# An antibody Fv against a bacterial ubiquitin-like domain-containing protein

The starting design is an antibody Fv that sits across a helix and neighbouring strands of a bacterial ubiquitin-like domain-containing protein. Its light-chain loops cover the helix and a strand edge, while heavy-chain CDR-H3 reaches between helix and sheet. All structures and binding effects described here are computed, not measured.

Target sequence: MSDNVIKVRLKEPTGGTNRTVKISGGVPSSKLAPFLARQLKMNMTDEQGQPRSFKISVPDRRSGGRKHYILQPNESLGDAGVEEGDEIRLVMEHIPA

Starting design: VH: QVQLVESGGGLVKPGGSLRLSCAASGFTFSDAWMNWVRQAPGKGLEWVGRIKTKAKSYTTDHAAPVKGRFAISRDDSENTLYLQMNSLKTEDTAVYYCTTDPQGDGGEWRVDKQVWGQGTMVTVSS VL: DIQMTQSPSSLSASVGDRVTITCRAGQSIIDDLNWYQQKPGKAPKLLIYAVLIYGSGVPSRFSGSGSGTDFTLTISSLQREDFATYYCQQFDDLHSFGGGTKVEIK

The predicted pose of the binder on its target:
């Protein structure tokens, strides 16, 4: 089976305009989150030179998509049941859940 | 209509000079990083160089084989990109394309918004 | 100055075949690798930006993978319109293209 490619609306941590992207749905969030952060040109390290941590939040199906939850590190967009047109959010680790 | 049109190609002798132009229309040229890419007949793609925006001080970068001989410039008021080619060699013979960079200021990456021109042929021959 | 080694340089395959094209960077480029398709007499077309971001018109049979130095473009079921030359391109430090892979349909 080929990897799912999903068209989603990506919201940046800074609250900017959502951008529509067509992206792999099979990549674990532990890889996808830093990938998105890097490609968005976000600051990948803090003042002490330590890596910043980024996470992805997706619609929670139990809330009918009204609420979001943060993906586990080994969870992909496909694993979470993300659908075409869903909003996903790139969040920094220190942002409350 | 979004478009890039190259011009100024032609036949030139080794050691000569040529200036290529790339006219842009249908998009905000001044927001785009711009590239020159060439392709010798029957050969692969070769990156020539890049120029960034005013916000990035119009910084230019060139591939090693052309560094010091080629210069990239832009005129945002005329929506035009330029390639000045000096000290031309036979190995510079190629079709020259101008294209937008899918990268941009502030982490812009828009795959669907990349534009390529049709190319202009430069032949360097005795 | 980053060398990009692309393989194979050419291949022949039948409609419906799975085709794999590889690209190796001389040093780590993390995820800064694009894939282009070029048909004869045409300008190149960007298929995949930065390994994982796809153009809206790119068929689902195309997929990219890899990170660091080793990257792969896969066409899961080759179609007649996929006859073309494919190029990888790094954009981590300046730009450079791989040598290309010509895909010929048997």
């Amino acid at each position: 089976m080929s990897d799912n490619v999903i068209k989603v609306r990506l919201k940046e941590p800074t609250g900017g305009t959502n951008r529509t992207v067509k992206i792999s749905g099979g990549v674990p969030s532990s890889k996808l989150a830093p990938f998105l952060a890097r490609q968005l040109k976000m600051n990948m390290t803090d003042e002490q030179g330590q890596p910043r941590s980024f996470k992805i939040s997706v619609p929670d199906r139990r809330s009918g998509g009204r609420k979001h939850y943060i993906l586990q590190p080994n969870e992909s967009l496909g694993d979470a049941g993300v659908e075409e047109g869903d909003e996903i959010r790139l969040v920094m680790e220190h942002i409350p859940a | 209509q979004v478009q890039l049109v190259e011009s100024g190609g032609g036949l030139v002798k080794p050691g000569g000079s040529l200036r290529l132009s790339c006219a842009a229309s249908g998009f905000t040229f001044s927001d785009a990083w711009m590239n020159w890419v060439r392709q010798a007949p029957g050969k692969g793609l070769e990156w020539v160089g890049r120029i960034k925006t005013k916000a990035k001080s119009y910084t230019t970068d060139h591939a090693a084989p052309v560094k010091g001989r080629f210069a990239i410039s832009r005129d945002d008021s005329e929506n035009t990109l330029y390639l000045q080619m000096n000290s031309l060699k036979t190995e510079d013979t190629a079709v020259y394309y101008c294209t937008t960079d899918p990268q941009g200021d502030g982490g812009e990456w828009r795959v669907d918004k990349q534009v390529w021109g049709q190319g202009t042929m430069v032949t360097v021959s005795s | 100055d980053i060398q990009m080694t692309q393989s194979p340089s050419s291949l022949s395959a039948s409609v419906g075949d799975r085709v794999t094209i590889t690209c190796r960077a001389g040093q780590s480029i993390i995820d800064d690798l694009n894939w282009y398709q070029q048909k004869p007499g045409k300008a190149p077309k960007l298929l995949i930006y930065a390994v994982l971001i796809y153009g809206s018109g790119v068929p689902s049979r195309f997929s990219g993978s890899g990170s660091g130095t080793d990257f792969t473009l896969t066409i899961s079921s080759l179609q007649r319109e996929d006859f073309a030359t494919y190029y990888c391109q790094q954009f981590d430090d300046l730009h450079s293209f791989g040598g290309g892979t010509k895909v010929e349909i048997k």

Residues are numbered sequentially along each chain.

## The helix face and strand edge

The first trial combines heavy-chain G106K with light-chain D32L, Y49V and L52M. Heavy-chain Gly106 grazes target Leu40. In the light chain, Asp32 forms a salt bridge with target Arg38 and a hydrogen bond to target Gln39, Tyr49 brushes that glutamine, and Leu52 rests on target Val27 and Phe35.

Compared with the start, this variant shows a large loss of predicted affinity. It has no reliable pose, so its contacts are unknown. Losing the salt bridge is one plausible cause.

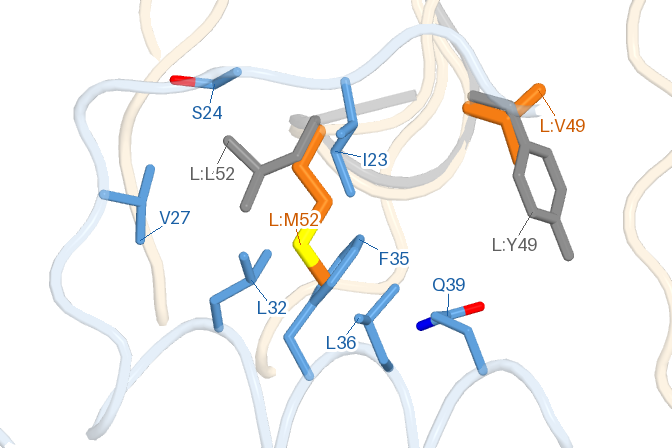
Light-chain L52M and Y49V are overlaid on the earlier pose near target Val27, Phe35 and Gln39, with old side chains gray, new ones orange and target residues blue. The close-ups each come from a single predicted structure, whose polar contacts are dashed; the text goes by what most predictions agree on, which may be fewer bonds.

Next come heavy-chain W109I and light-chain I30S. The tryptophan lies against target Leu10, Arg19, Val21, Gln39 and Leu40, and the isoleucine against target Arg38. What these swaps do to modelled binding is weaken it greatly. No dependable pose emerges, perhaps because both smaller side chains give up nonpolar surface.

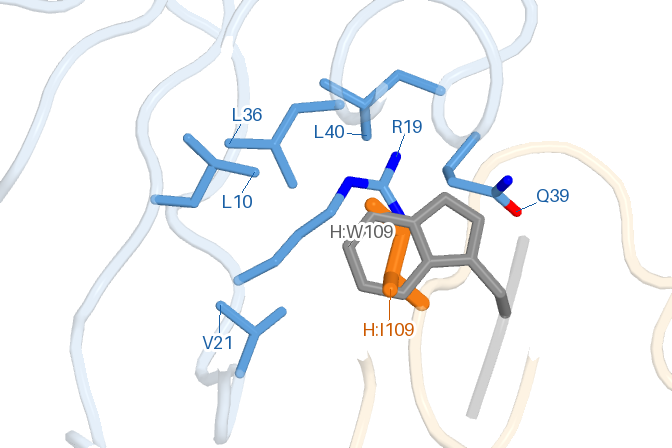
Heavy-chain W109I is shown among target Leu10, Arg19, Val21 and Leu40.

The third trial joins heavy-chain G107H to light-chain Y54V, G55E and S56E. Heavy-chain Gly107 makes a backbone hydrogen bond to target Arg19. Light-chain Tyr54 and Ser56 make backbone hydrogen bonds to target Lys22, which light-chain Gly55 skims, and the tyrosine also packs against target Val5 and Lys22.

Consider the swaps together: they are predicted to hurt binding badly. The variant cannot be placed confidently, suggesting that acids near a lysine do not make up for losing the ring and the flexible glycines.

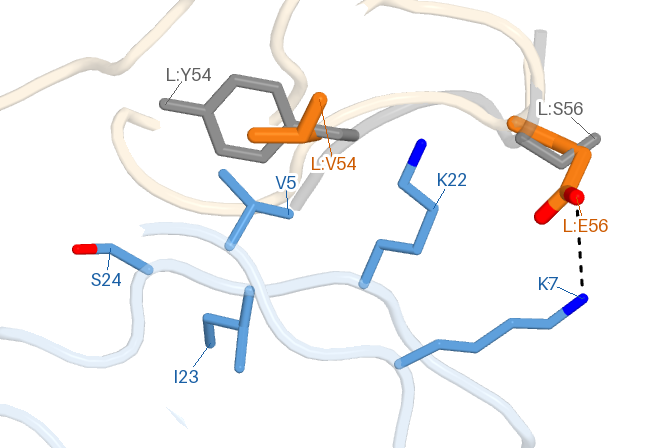
Light-chain Y54V and S56E appear beside target Val5, Lys7 and Lys22.

Light-chain Y49F and L52T alter the tyrosine bordering target Gln39 and the leucine covering target Val27 and Phe35. With both in place, binding is expected to fall far below that of the start, still the best design so far. The pose is uncertain. Threonine may be too short and polar for this patch, though the lost tyrosine hydroxyl could also matter.

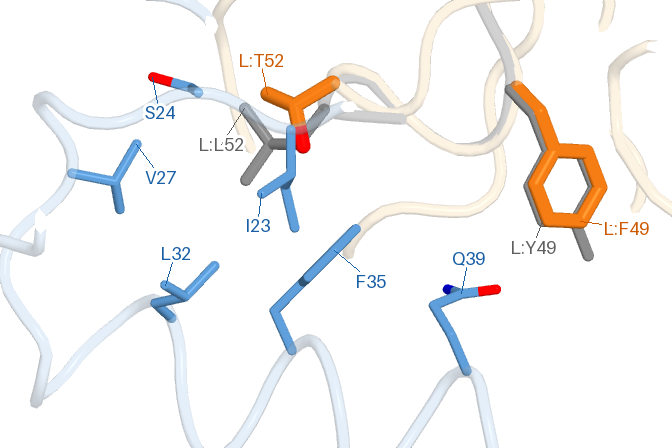
Light-chain L52T and Y49F are overlaid on the earlier pose near target Val27, Phe35 and Gln39.

## CDR-H3 and the neighbouring light-chain loops

Heavy-chain G106T replaces the glycine grazing target Leu40, while light-chain D93S changes a residue with no steady target contact. The pair strengthens predicted binding, and both swaps are carried forward.

Heavy-chain Thr106 lightly touches target Lys41, and heavy-chain Gly104 gains a backbone hydrogen bond to that lysine. Threonine may steady the loop by restricting its backbone, but its effect cannot be separated from the serine's.

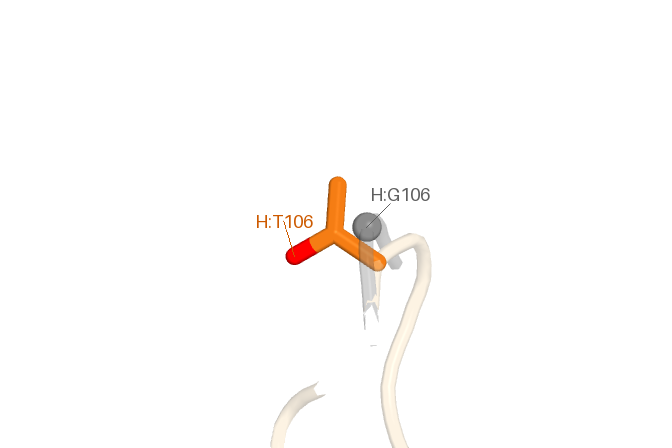
Heavy-chain G106T is shown with no target residue close enough to draw.

Heavy-chain G107V and light-chain A50V enlarge the glycine bonded to target Arg19 and the alanine nestled against target Phe35 and Gln39. Relative to the best design so far, the variant shows a steep drop in computed affinity. No pose is trustworthy, but branched valine could crowd either site.

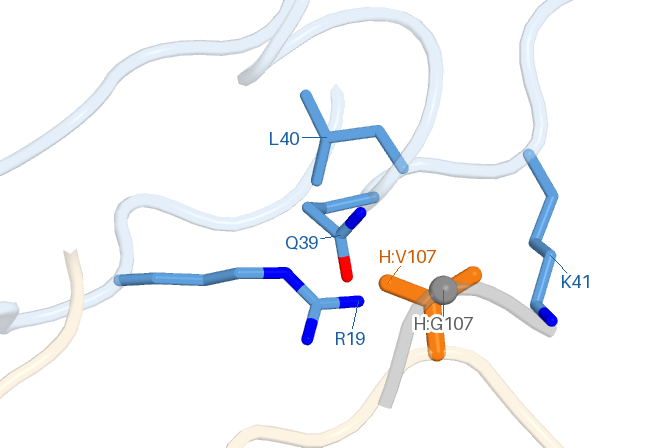
Heavy-chain G107V appears with target Arg19, Gln39, Leu40 and Lys41.

Light-chain I53N and G55V follow. The isoleucine now packs against target Ile23 and Phe35, and the glycine skims target Lys22. Their effect on predicted binding is to weaken it sharply, leaving the pose unresolved. A polar amide may suit the hydrophobic patch poorly, or valine may strain the loop.

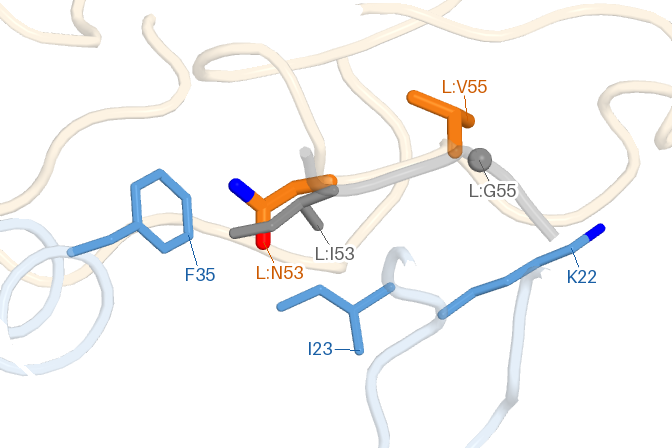
Light-chain I53N and G55V are overlaid on the earlier pose beside target Lys22, Ile23 and Phe35.

The next trial pairs heavy-chain W109Y with light-chain D31R. Besides its packing, the tryptophan now hydrogen-bonds to the backbone of target Gln39. The aspartate touches target Phe35, pairs with target Arg38 and hydrogen-bonds to the same glutamine.

Taken together, the swaps severely hurt modelled binding. Without a reliable pose, repulsion between arginines and poorer coverage by the smaller ring both remain possible explanations.

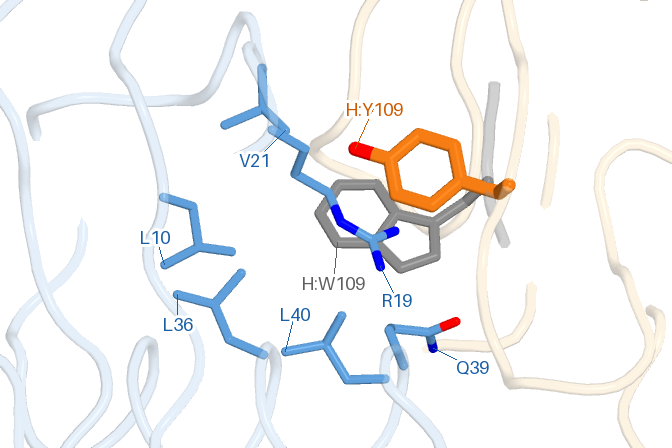
Heavy-chain W109Y is overlaid on the earlier pose among target Arg19, Val21, Gln39 and Leu40.

Heavy-chain G104H accompanies light-chain Y49F, Y54H and S56R. The glycine bonds to target Lys41, light-chain Tyr49 brushes target Gln39, and light-chain Tyr54 and Ser56 bond to target Lys22. Once these swaps are made, binding is expected to decrease greatly. The new contacts are uncertain, but arginine beside a lysine and a smaller ring against target Val5 could both be costly.

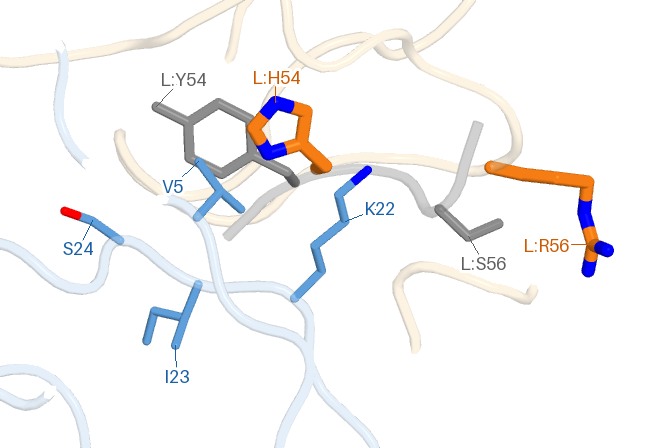
Light-chain Y54H and S56R are overlaid on the earlier pose near target Val5 and Lys22.

Light-chain D32P and I53F replace the aspartate engaging target Arg38 and Gln39 and the isoleucine against target Ile23 and Phe35. Against the best design so far, this binder shows much lower predicted affinity and no settled pose. Proline cannot keep the salt bridge, and phenylalanine may be too bulky.

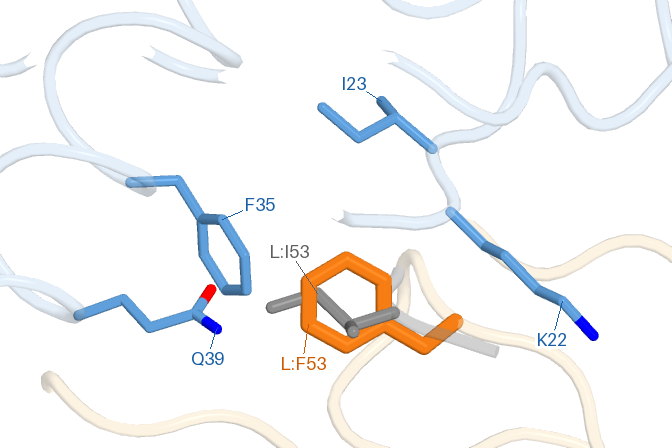
Light-chain I53F is shown beside target Ile23, Phe35 and Gln39.

Heavy-chain G107R and light-chain G55L add side chains to the glycines at target Arg19 and Lys22, respectively. What they do to computed binding is weaken it drastically. The binder cannot be placed reliably. Either site may need glycine's small size or backbone freedom.

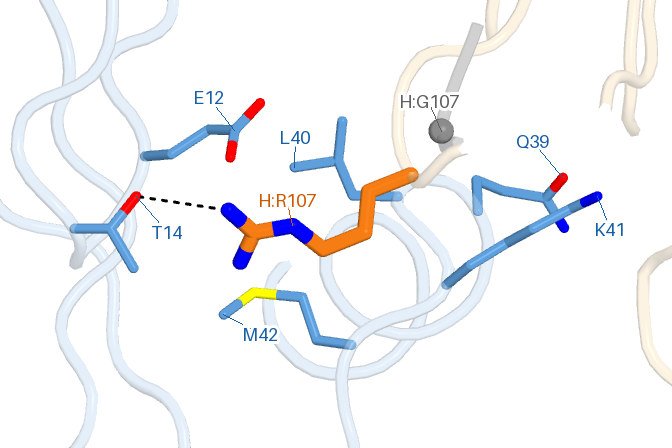
Heavy-chain G107R appears near target Glu12, Gln39, Leu40 and Lys41.

## CDR-L3 and the rest of CDR-H3

Heavy-chain E108Q and light-chain D92Y each remove a negative charge. The glutamate only brushes target Arg19, whereas the aspartate forms a salt bridge with target Arg38. With this pair, binding is expected to increase, and both swaps are kept.

Each new residue just grazes the same arginine as its predecessor, so the contacts do not explain the gain. This particular salt bridge appears dispensable.

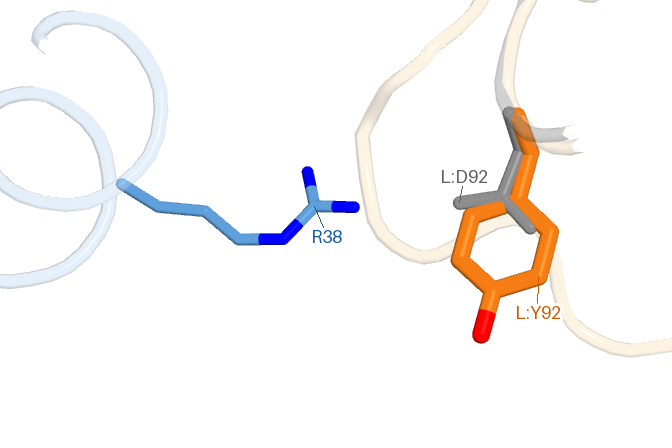
Light-chain D92Y is shown beside target Arg38.

Heavy-chain D105N and W109L change an aspartate skimming target Lys41 and the tryptophan spanning helix and sheet. Consider this pair: it is predicted to hurt binding greatly.

The asparagine has no steady contact. The leucine still meets target Val21, Gln39 and Leu40 but misses Leu10 and Arg19, and light-chain Ser56 loses its bond to target Lys22. Leucine's shorter reach is a likely contributor, though it is not tested alone.

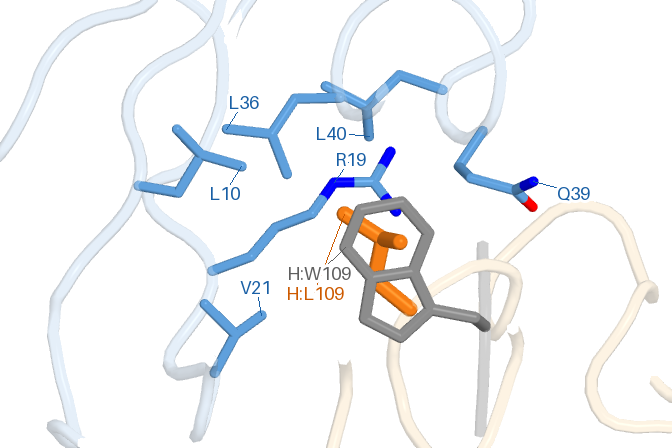
Heavy-chain W109L is shown among target Leu10, Arg19, Val21 and Leu40.

Heavy-chain R110H and Q114N come with light-chain L94G and H95R. None of the original residues contacts the target steadily. These swaps strengthen modelled binding, and all are carried forward.

The replacements make no lasting contact either, and heavy-chain Gly104 loses its bond to target Lys41. The contacts offer no explanation, although an indirect effect on loop shape is possible.

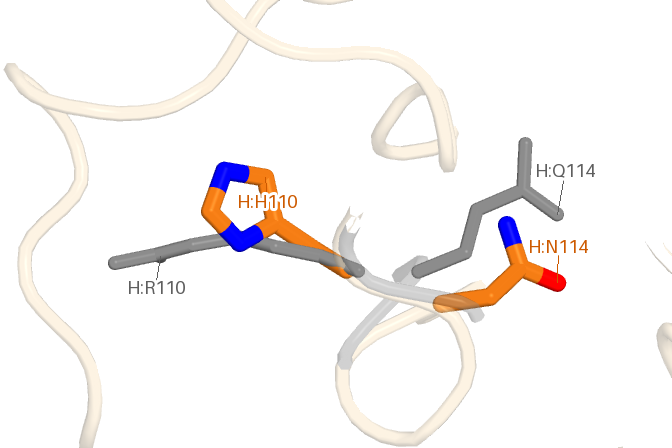
Heavy-chain R110H and Q114N are shown with no target residue near enough to draw.

## Around target Phe35 and Arg38

Heavy-chain T106G is tried with light-chain I30V, A50V and L52I. The threonine now packs against target Lys41. Light-chain Ile30 meets target Arg38, and light-chain Ala50 meets target Phe35 and Gln39. Light-chain Leu52 covers target Val27 and Phe35 while bonding backbone to backbone with target Ser24.

Compared with the best design so far, the variant shows a large loss of predicted affinity, with no credible pose. The light-chain swaps all remain hydrophobic, so shape may matter, as may the restored glycine's flexibility.

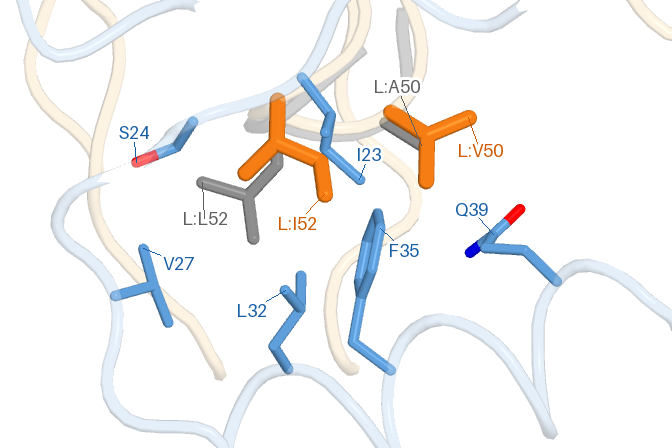
Light-chain L52I and A50V are overlaid on the earlier pose near target Ser24, Val27 and Phe35.

Heavy-chain G107Y joins light-chain I30L, D32R and G55N. The heavy-chain glycine bonds to target Arg19, the isoleucine and aspartate engage target Arg38, and the light-chain glycine skims target Lys22. The combined effect is to weaken predicted binding severely. The pose is again uncertain, and charge reversal opposite the helix arginine or crowding at either glycine could be responsible.

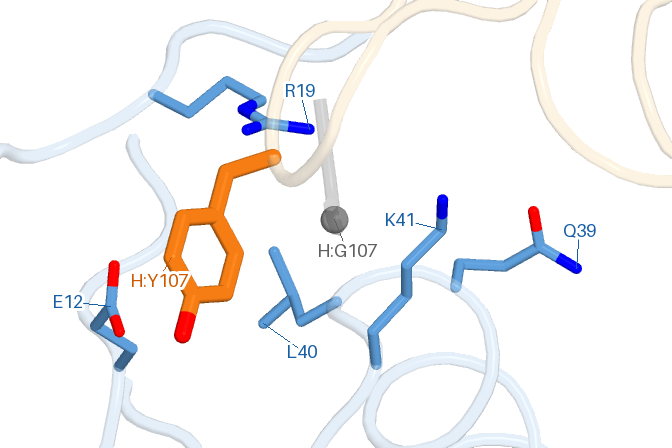
Heavy-chain G107Y appears near target Glu12, Arg19, Gln39 and Lys41.

## The whole interface

The best design overall carries heavy-chain G106T, E108Q, R110H and Q114N with light-chain D92Y, D93S, L94G and H95R. Its predicted binding is far stronger than the start's, and its interface is modelled confidently.

Final design: VH: QVQLVESGGGLVKPGGSLRLSCAASGFTFSDAWMNWVRQAPGKGLEWVGRIKTKAKSYTTDHAAPVKGRFAISRDDSENTLYLQMNSLKTEDTAVYYCTTDPQGDTGQWHVDKNVWGQGTMVTVSS VL: DIQMTQSPSSLSASVGDRVTITCRAGQSIIDDLNWYQQKPGKAPKLLIYAVLIYGSGVPSRFSGSGSGTDFTLTISSLQREDFATYYCQQFYSGRSFGGGTKVEIK

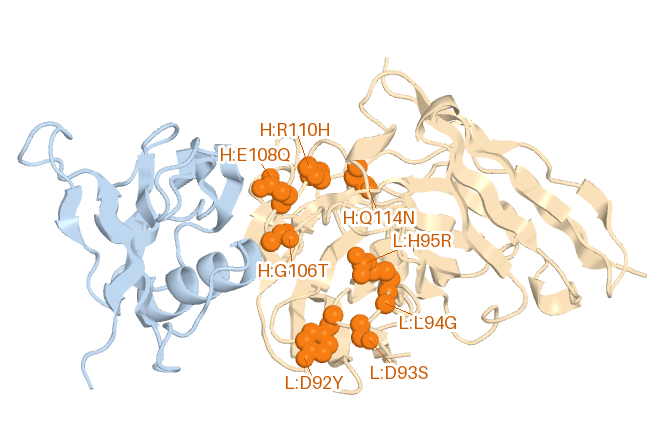
The final complex shows the target in pale blue and the binder in pale orange, with side chains that differ from the start as orange spheres.

The predictions favor a broad aromatic side chain, heavy-chain Trp109, against target Arg19, Gln39 and Leu40, with heavy-chain Gly107 supplying a backbone hydrogen bond nearby. At target Arg38, they favor acidic light-chain Asp32 and nonpolar Ile30. Around target Phe35, they favor small light-chain Ala50 and aliphatic Leu52 and Ile53, alongside light-chain Asp31. The strand edge at target Lys22 is held by aromatic light-chain Tyr54 and by backbone hydrogen bonds involving that tyrosine and light-chain Ser56 and Val58.

Because every trial combines swaps, these individual preferences are inferences. They argue against shrinking the tryptophan, replacing heavy-chain Gly107 or light-chain Gly55, reshaping the hydrophobic patch, or turning the CDR-L1 aspartates into arginines. The predicted gains come from keeping this core and varying the peripheral positions of CDR-H3 and CDR-L3.